# A nanobody against an LppX_LprAFG lipoprotein, change by change

The target is an LppX_LprAFG lipoprotein from Micromonosporaceae, possibly a single domain of the full protein. Its site combines largely hydrophobic strands with neighbouring helices and loops, and includes several charged side chains.

Target sequence: MAGCTDPSTGGPSTSTTPTKTPTAELADAASRLKNDTFKMTMTIKIDTTDARLDGAMDPTQKIGAFTATTQRNGGTSTIEWRILDTVVYLKSSTPSLASNKDKPWRRVSPAEAGSLAEGFDGAKMANPLTQAVSVQRTSARHFTGTFSTAAVATALSLPTPSTSSGATTAPTVAFTADLDDQGRLTRYHLDVPRTKGGTYPLDLAYSDFGTPVTVQAPPAEQIAGTR

Starting nanobody (VHH, 124 residues): EVQLVESGGGLVQPGGSLRLSCAASGFTFSSYAMSWVRQAPGKGLEWIGRIYSVSLTDYNPSLKSLVTISRDNSKNTLYLQMNSLRAEDTATYYCAKHEYPPPLDGMDGEMDYWGQGTTVTVSS

Predicted complex (target, then binder):
């Protein structure tokens, strides 16, 4: 449809609102996550192990609540995480991480909490979209492209790809992404290189944008090492 | 380039104590669970224990009373303290990095990088 006109100017004129390139569209979608609340789901499947993270976060307040679930050899284990800025709590269903039954929560040491909380940042995980090497739109709201492997490593807190094991690491990582009709990132898929060769799929889904997120510290009587 | 370098092995008398170190580089050490694994001469690998990024530990039940795993994230170093050593503790000791970073580092992931090992010999 030709010609949007801005009636606020004197006399007739054609006002052209810049159409975003696919690259700019994805960068804007990723940037919006940094200032919005959302739910997220991350899934990883490696060999016979399925790993999943479900949660909600507010990146501006740096708060979030998450459940990490792993299924391996028919067993299921979970870790619940509560992040309140620089304070992090966890509760594990696995015996290897469990505190005693009366005090199932553990507070993460202050020295580790900030770095650990950063690892749950679903907006940071999307940061490579602001630095994509290539981007192609394949339908109205579906995109494909590539990131540098280094950018993905930083965003996911993975080791820098190297040849220490003798493996050659690809310089780029393939991605797909979906936006909703408001330009918000709803799905994001990566084929992440493994250190021993091949790739594993990593899938992220974002939803429930703008819904307030509240997170409470666990009851003090349920926290190990407190009175 | 992930590198793990164990040190502190050597000859020790029965009943003695030894602390092994593992210097880590090429990754964000504080974000990953780490394990100690040993291999006695002519035997298979035996998992000793794991320390998570949150400094929680779990241990092979048969070794739980004999070992303590700790980490110093400011020095990118993993430690294994062994006490009351016996001849059967003679082995090459390896540190290993688990594959998953947060938020999945509490999951049972594969150990994707290993050190070259340090040898402990317990003899009278």
């Amino acid at each position: 449809m030709a010609g949007c006109t801005d009636p606020s100017t004197g006399g007739p004129s054609t006002s052209t609102t810049p159409t975003k390139t696919p690259t700019a569209e994805l960068a804007d979608a990723a940037s919006r996550l940094k200032n919005d609340t959302f739910k997220m789901t991350m899934t990883i499947k490696i060999d016979t192990t399925d790993a999943r993270l479900d949660g909600a976060m507010d990146p501006t307040q740096k708060i979030g609540a998450f459940t990490a679930t792993t299924q391996r050899n028919g067993g299921t284990s979970t870790i619940e995480w509560r992040i309140l800025d620089t304070v992090v709590y966890l509760k594990s269903s696995t015996p290897s991480l469990a505190s005693n039954k009366d005090k199932p929560w553990r507070r993460v040491s202050p020295a580790e909490a900030g770095s650990l909380a950063e690892g749950f940042d679903g907006a940071k995980m999307a940061n490579p979209l602001t630095q994509a090497v290539s981007v192609q739109r394949t339908s109205a709201r579906h995109f494909t492209g590539t990131f540098s492997t280094a950018a993905v490593a930083t965003a996911l807190s993975l080791p820098t790809p190297s040849t220490s094991s003798g493996a050659t690491t690809a310089p780029t990582v393939a991605f797909t992404a979906d936006l909703d009709d408001q330009g918000r990132l709803t799905r994001y898929h990566l084929d992440v290189p493994r250190t021993k060769g091949g790739t594993y799929p990593l899938d992220l889904a974002y939803s429930d944008f703008g819904t307030p997120v509240t997170v409470q510290a666990p009851p003090a009587e349920q926290i190990a090492g407190t009175r | 380039e992930v590198q793990l370098v164990e040190s502190g092995g050597g000859l020790v008398q029965p009943g003695g104590s030894l602390r092994l170190s593992c210097a880590a580089s090429g990754f964000t050490f504080s974000s990953y669970a780490m394990s100690w694994v040993r291999q006695a001469p002519g035997k298979g690998l035996e998992w000793i224990g794991r320390i998570y990024s949150v400094s929680l530990t779990d241990y092979n039940p048969s070794l739980k009373s004999l070992v303590t795993i700790s980490r110093d994230n400011s020095k990118n170093t993993l430690y294994l303290q062994m006490n009351s050593l016996r001849a059967e503790d003679t082995a090459t000791y390896y540190c290993a990095k688990h594959e998953y970073p947060p938020p999945l580092d509490g999951m049972d992931g594969e150990m994707d990088y290993w050190g070259q090992g340090t040898t402990v010999t317990v003899s009278s």

Nothing here is measured; all structures and binding outcomes are computational predictions. Numbering runs sequentially along each chain and follows no antibody scheme.

At the start, the binder's CDR3 lays Pro103 and Leu104 against target Met42 and nearby hydrophobic residues. CDR2 meets target Leu97 and Leu116, while CDR1 reaches the target loop at Ser157. Each candidate is made from the best design so far, called the parent, and compared with it.

## 1. Pro101→Phe

Upon Pro101→Phe in CDR3, the complex is predicted to form about as readily as before. The proline rests on target Ser157 and Leu158, whereas the phenylalanine lies against target Ile44. Binder Pro102 also loses its contact with target Leu116. The change appears to trade one patch of packing for another, and the parent stays.

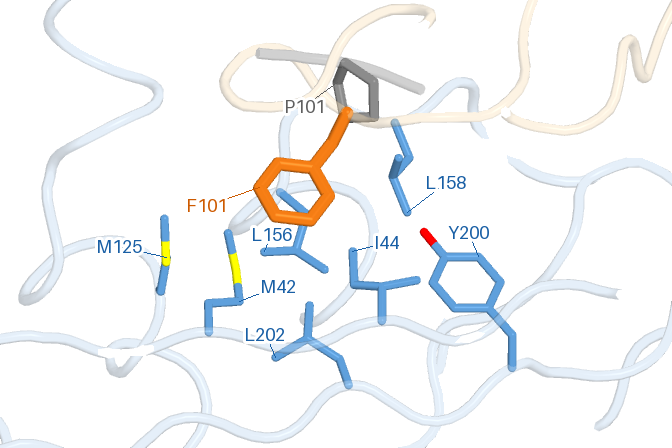
Pro101→Phe, with the old side chain in gray, the new one in orange, and target residues including Ile44 and Leu158 in blue. Here and below, any dashes link polar atoms that lie close in one sampled model; only those that persist from model to model count as bonds in the text.

## 2. Leu104→Trp + Tyr113→Leu

If these two CDR3 changes go ahead, the parent is expected to be matched as a binder. Trp104 keeps the leucine's contacts with target Met42 and Ile44 and extends to Ala51, Arg52 and Leu53. Leu113 gives up the tyrosine's contact with target Thr195. The effects may cancel or may both be small, and neither change is kept.

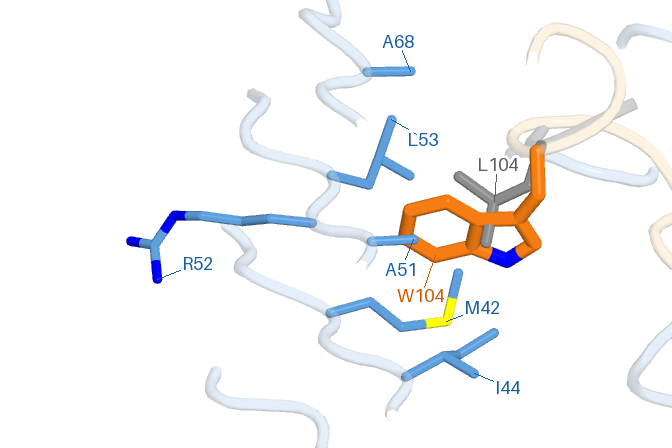
Leu104→Trp among target Met42, Ile44, Ala51, Arg52 and Leu53.

## 3. Ser30→Arg + Asp58→Ile

Predicted binding, given Ser30→Arg in CDR1 and Asp58→Ile in CDR2, stays level. Binder position 30 only grazes the target near Ser115 with either side chain. Isoleucine cannot make the hydrogen bond that Asp58 offers target Ser96, which suggests that this bond contributes little. The parent is retained.

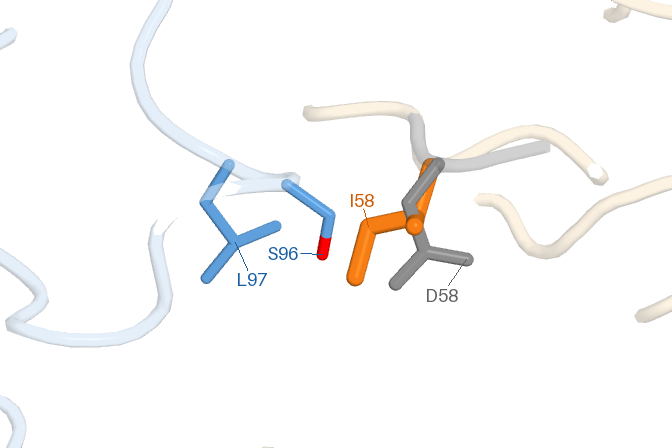
Asp58→Ile beside target Ser96 and Leu97.

## 4. Tyr32→Phe + Asp58→Asn

With Tyr32→Phe in CDR1 and Asp58→Asn in CDR2, the modelled complex forms about as readily as the parent's. Removing the tyrosine hydroxyl removes a hydrogen bond to the backbone of target Ser157. Asn58 still rests on target Ser96, without the aspartate's hydrogen bond. Both bonds seem dispensable, although a new one from the backbone of binder Val54 to target Arg106 may compensate. The pair is not carried forward.

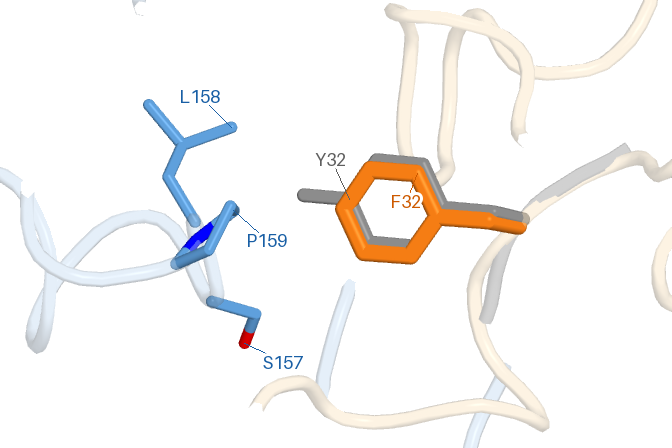
Tyr32→Phe next to target Ser157, Leu158 and Pro159.

## 5. Leu104→Phe + Gly106→Leu

If CDR3 takes both changes, the parent is predicted to be outperformed. Phe104 holds on to target Met42 and Ile44 and adds Ala51, Arg52, Leu53 and Ala68. Where Gly106 hardly reaches target Ile79, leucine packs against both Ile79 and Trp81. Elsewhere, binder Gly26 gains a backbone hydrogen bond with target Thr160, and binder Ser55 replaces Asn73 in bonding to target Glu112.

Covering more of the hydrophobic strands is a plausible reason for the gain, though neither change is tested alone. Tryptophan at 104 reaches much the same surface in candidate 2 with no net benefit. This candidate becomes the parent.

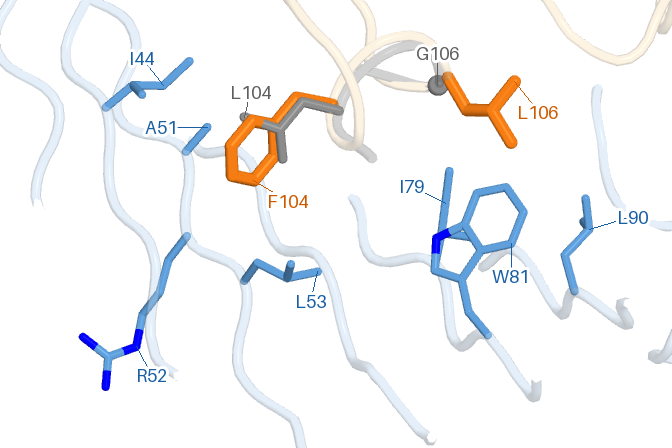
Leu104→Phe + Gly106→Leu with target Ile44, Ala51, Leu53, Ile79 and Trp81.

## 6. Tyr113→Thr

Computed binding rises with Tyr113→Thr, at the end of CDR3. The tyrosine leans on target Thr195, while the smaller threonine only brushes it. No new contact appears, so the contacts do not explain the gain. Thr113 is carried forward.

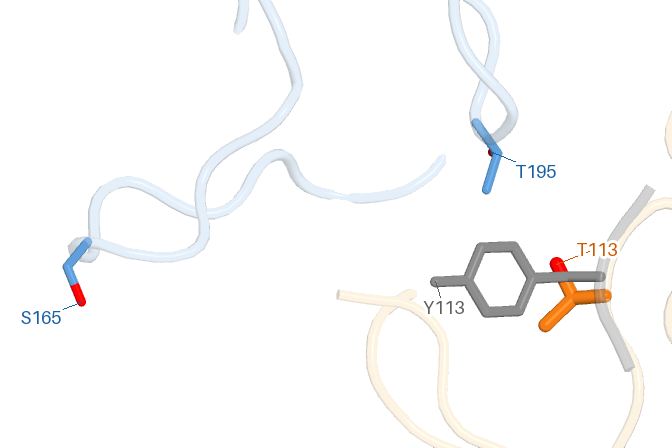
Tyr113→Thr near target Ser165 and Thr195.

## 7. Tyr52→Lys

Upon Tyr52→Lys in CDR2, the complex is predicted to form less readily. The aromatic ring sits on target Leu97, and the lysine leaves that contact for a faint one with target Thr94. The cost could come from lost packing or from placing a charge beside a hydrophobic residue; this candidate alone cannot separate the two. The parent keeps Tyr52.

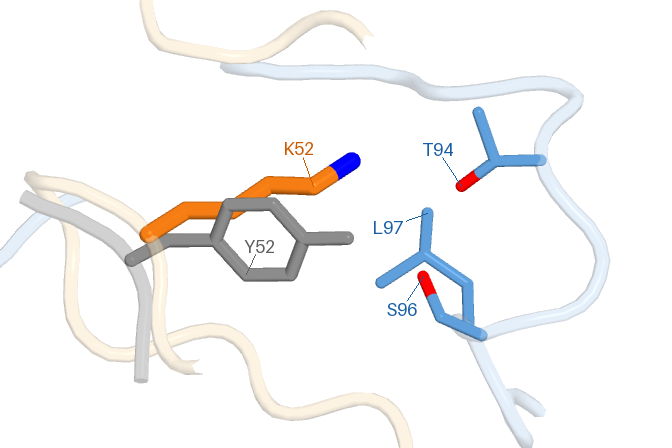
Tyr52→Lys with target Thr94, Ser96 and Leu97.

## 8. Ser53→Lys

If Ser53→Lys is made in CDR2, the candidate is expected to match the parent. The serine makes only marginal contact with target Glu112 and Leu116, whereas the longer lysine packs against Leu116. Binder Ser55 meanwhile loses its hydrogen bond to target Glu112, perhaps offsetting the added packing. Ser53 stays.

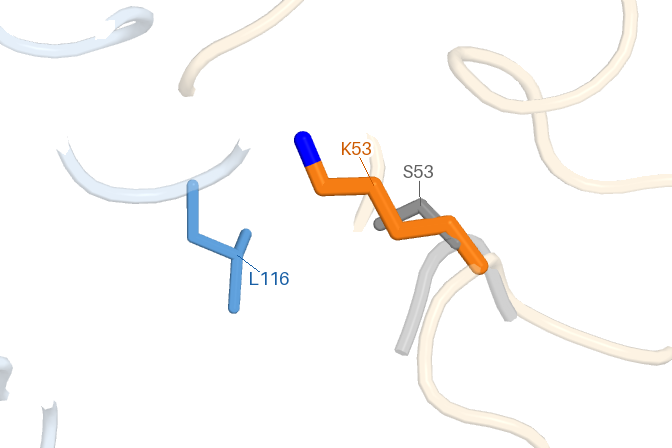
Ser53→Lys beside target Leu116.

## 9. Met107→Phe

Predicted binding, given Met107→Phe in CDR3, drops. Methionine lies across target Ala68, Thr69, Thr70 and Ile79, and phenylalanine touches these plus Ser77 and Thr78. However, binder Val54, Ser55 and Pro102 lose interactions with target Val108, Glu112 and Ser157, respectively. A rigid ring may fit this strand surface only by disturbing the rest of the interface, so that wider local contact brings no advantage. The flexible methionine is retained.

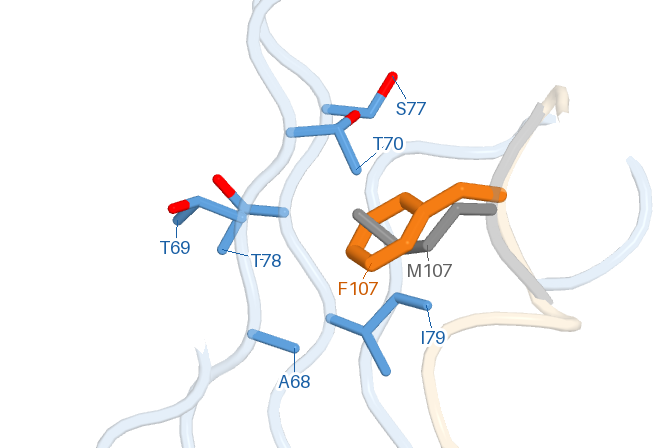
Met107→Phe over target Ala68, Thr70, Ser77 and Ile79.

## 10. Asp112→Thr

After Asp112→Thr in CDR3, the modelled complex forms less readily. The aspartate only skims target Thr195, and the threonine has no lasting target contact. The larger difference is indirect: binder Asp108 and Glu110 both lose their salt bridges with target Arg72. Asp112 may help hold the loop in a shape that presents those acids, and it stays in the parent.

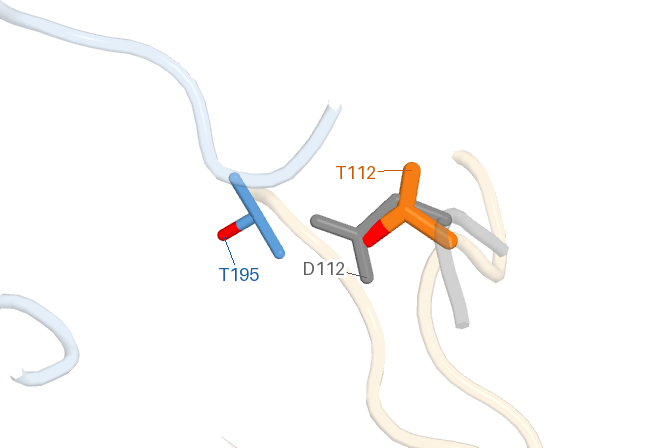
Asp112→Thr near target Thr195.

## 11. Asp105→Met

If Asp105→Met goes ahead in CDR3, the parent is predicted to be the better binder by far. The aspartate scarcely meets target Leu116, while methionine presses against Leu116 and Phe120. The binder shifts on the target, and its Gly26 and Tyr100 lose hydrogen bonds to target Thr160 and Thr49. The longer hydrophobic side chain seems to gain its contacts at the expense of the overall fit. The change is dropped.

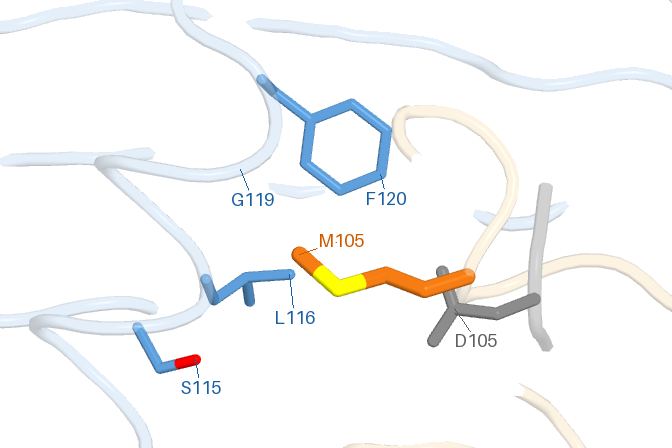
Asp105→Met with target Ser115, Leu116, Gly119 and Phe120.

## 12. Phe27→Gly + Tyr32→Gly

Computed binding falls sharply with these two CDR1 changes. Phe27 rests on target Pro159 and Tyr32 bonds to the backbone of target Ser157, but neither glycine keeps a stable contact. Binder Val2, Gly26 and Pro102 also lose interactions with the same target loop. Since candidate 4 tolerates loss of the Tyr32 hydroxyl, the likelier cause is the loss of one or both rings, together with the flexibility that glycine brings. Both aromatics are retained.

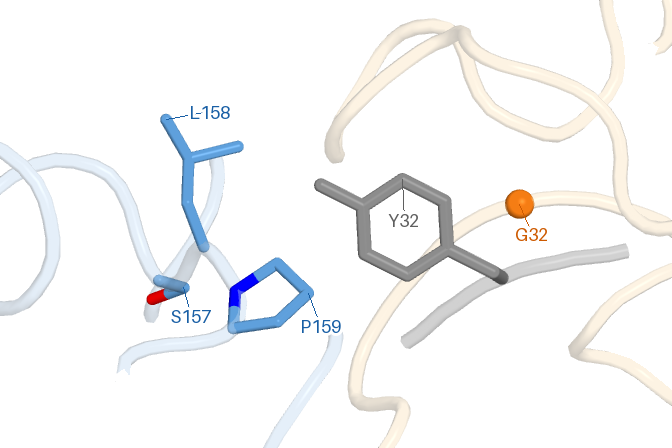
Tyr32→Gly beside target Ser157, Leu158 and Pro159.

## 13. Thr28→Pro + Tyr100→Leu

Upon Thr28→Pro in CDR1 and Tyr100→Leu in CDR3, the complex is predicted to form more readily. Thr28 has no persistent target contact, whereas proline settles against target Ser157. Leu100 still touches target Thr49, but gives up the tyrosine's hydrogen bond to it and its contact with target Ile46. Proline may stiffen CDR1 as well as add packing, or the smaller leucine may fit better; their shares cannot be separated. Both enter the parent.

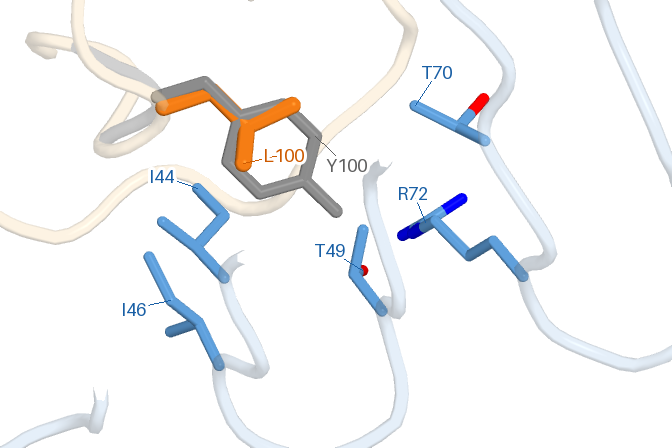
Tyr100→Leu among target Ile44, Ile46, Thr49 and Arg72.

## 14. Ser53→Met + Leu100→Glu

If CDR2 takes Ser53→Met and CDR3 takes Leu100→Glu, the parent is expected to remain much the better binder. Met53, like the serine, only grazes target Glu112. Glu100 leaves target Thr49 for a salt bridge with target Arg194. The binder repositions, and its Val2 and Gly26 lose their hold on target Pro159 and Thr160. The new charge pair may draw the binder out of place, although a contribution from methionine cannot be excluded. Neither change is kept.

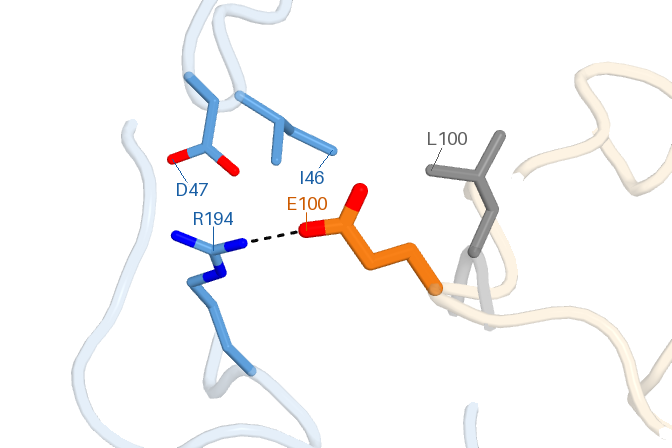
Leu100→Glu near target Ile46, Asp47 and Arg194, with the old binder laid onto the new pose.

## 15. Tyr52→Ser

Predicted binding, given Tyr52→Ser in CDR2, stays level. Serine loses the ring's contact with target Leu97, and the backbone of binder Ser55 loses a hydrogen bond to target Glu112. The ring thus appears dispensable, so the decline in candidate 7 more likely reflects lysine's charge or length. The parent is unchanged.

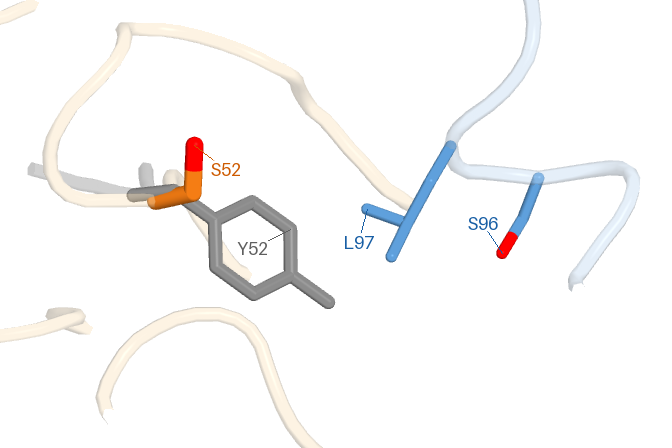
Tyr52→Ser next to target Ser96 and Leu97.

## The best design

Candidate 13 is the best overall, with a confidently modelled interface and far better predicted binding than the start. It carries Thr28→Pro + Tyr100→Leu + Leu104→Phe + Gly106→Leu + Tyr113→Thr.

Final sequence: EVQLVESGGGLVQPGGSLRLSCAASGFPFSSYAMSWVRQAPGKGLEWIGRIYSVSLTDYNPSLKSLVTISRDNSKNTLYLQMNSLRAEDTATYYCAKHELPPPFDLMDGEMDTWGQGTTVTVSS

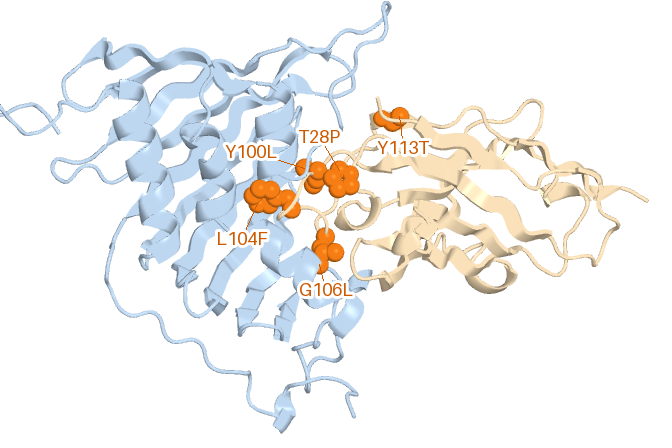
The whole final complex, with the target in pale blue, the binder in pale orange and the side chains that differ from the start as orange spheres.

## What the target wants

The predictions favor a hydrophobic CDR3 spread over the target's strands. Binder Pro103 and Phe104 cover target Met42 and Leu53, Leu106 covers target Ile79 and Trp81, and flexible Met107 lies along target Ala68 to Thr70. Beside this patch, the binder acids Asp108 and Glu110 pair with target Arg72, apparently supported by binder Asp112. Threonine is preferred to tyrosine at binder position 113.

They also favor a second hold on the target loop from Ser157 to Thr160, made by the binder's Gly26 backbone, aromatics at 27 and 32, and Pro28, whose benefit is seen only together with Leu100. Binder positions 30 and 58 look tolerant, and 52 accepts serine.

The binder changes to avoid are lysine at 52, methionine at 105, phenylalanine at 107, threonine at 112, paired glycines at 27 and 32, and glutamate at 100 combined with methionine at 53. Several of these add local contacts while weakening predicted binding, so a new contact should be judged by whether the rest of the interface stays in place.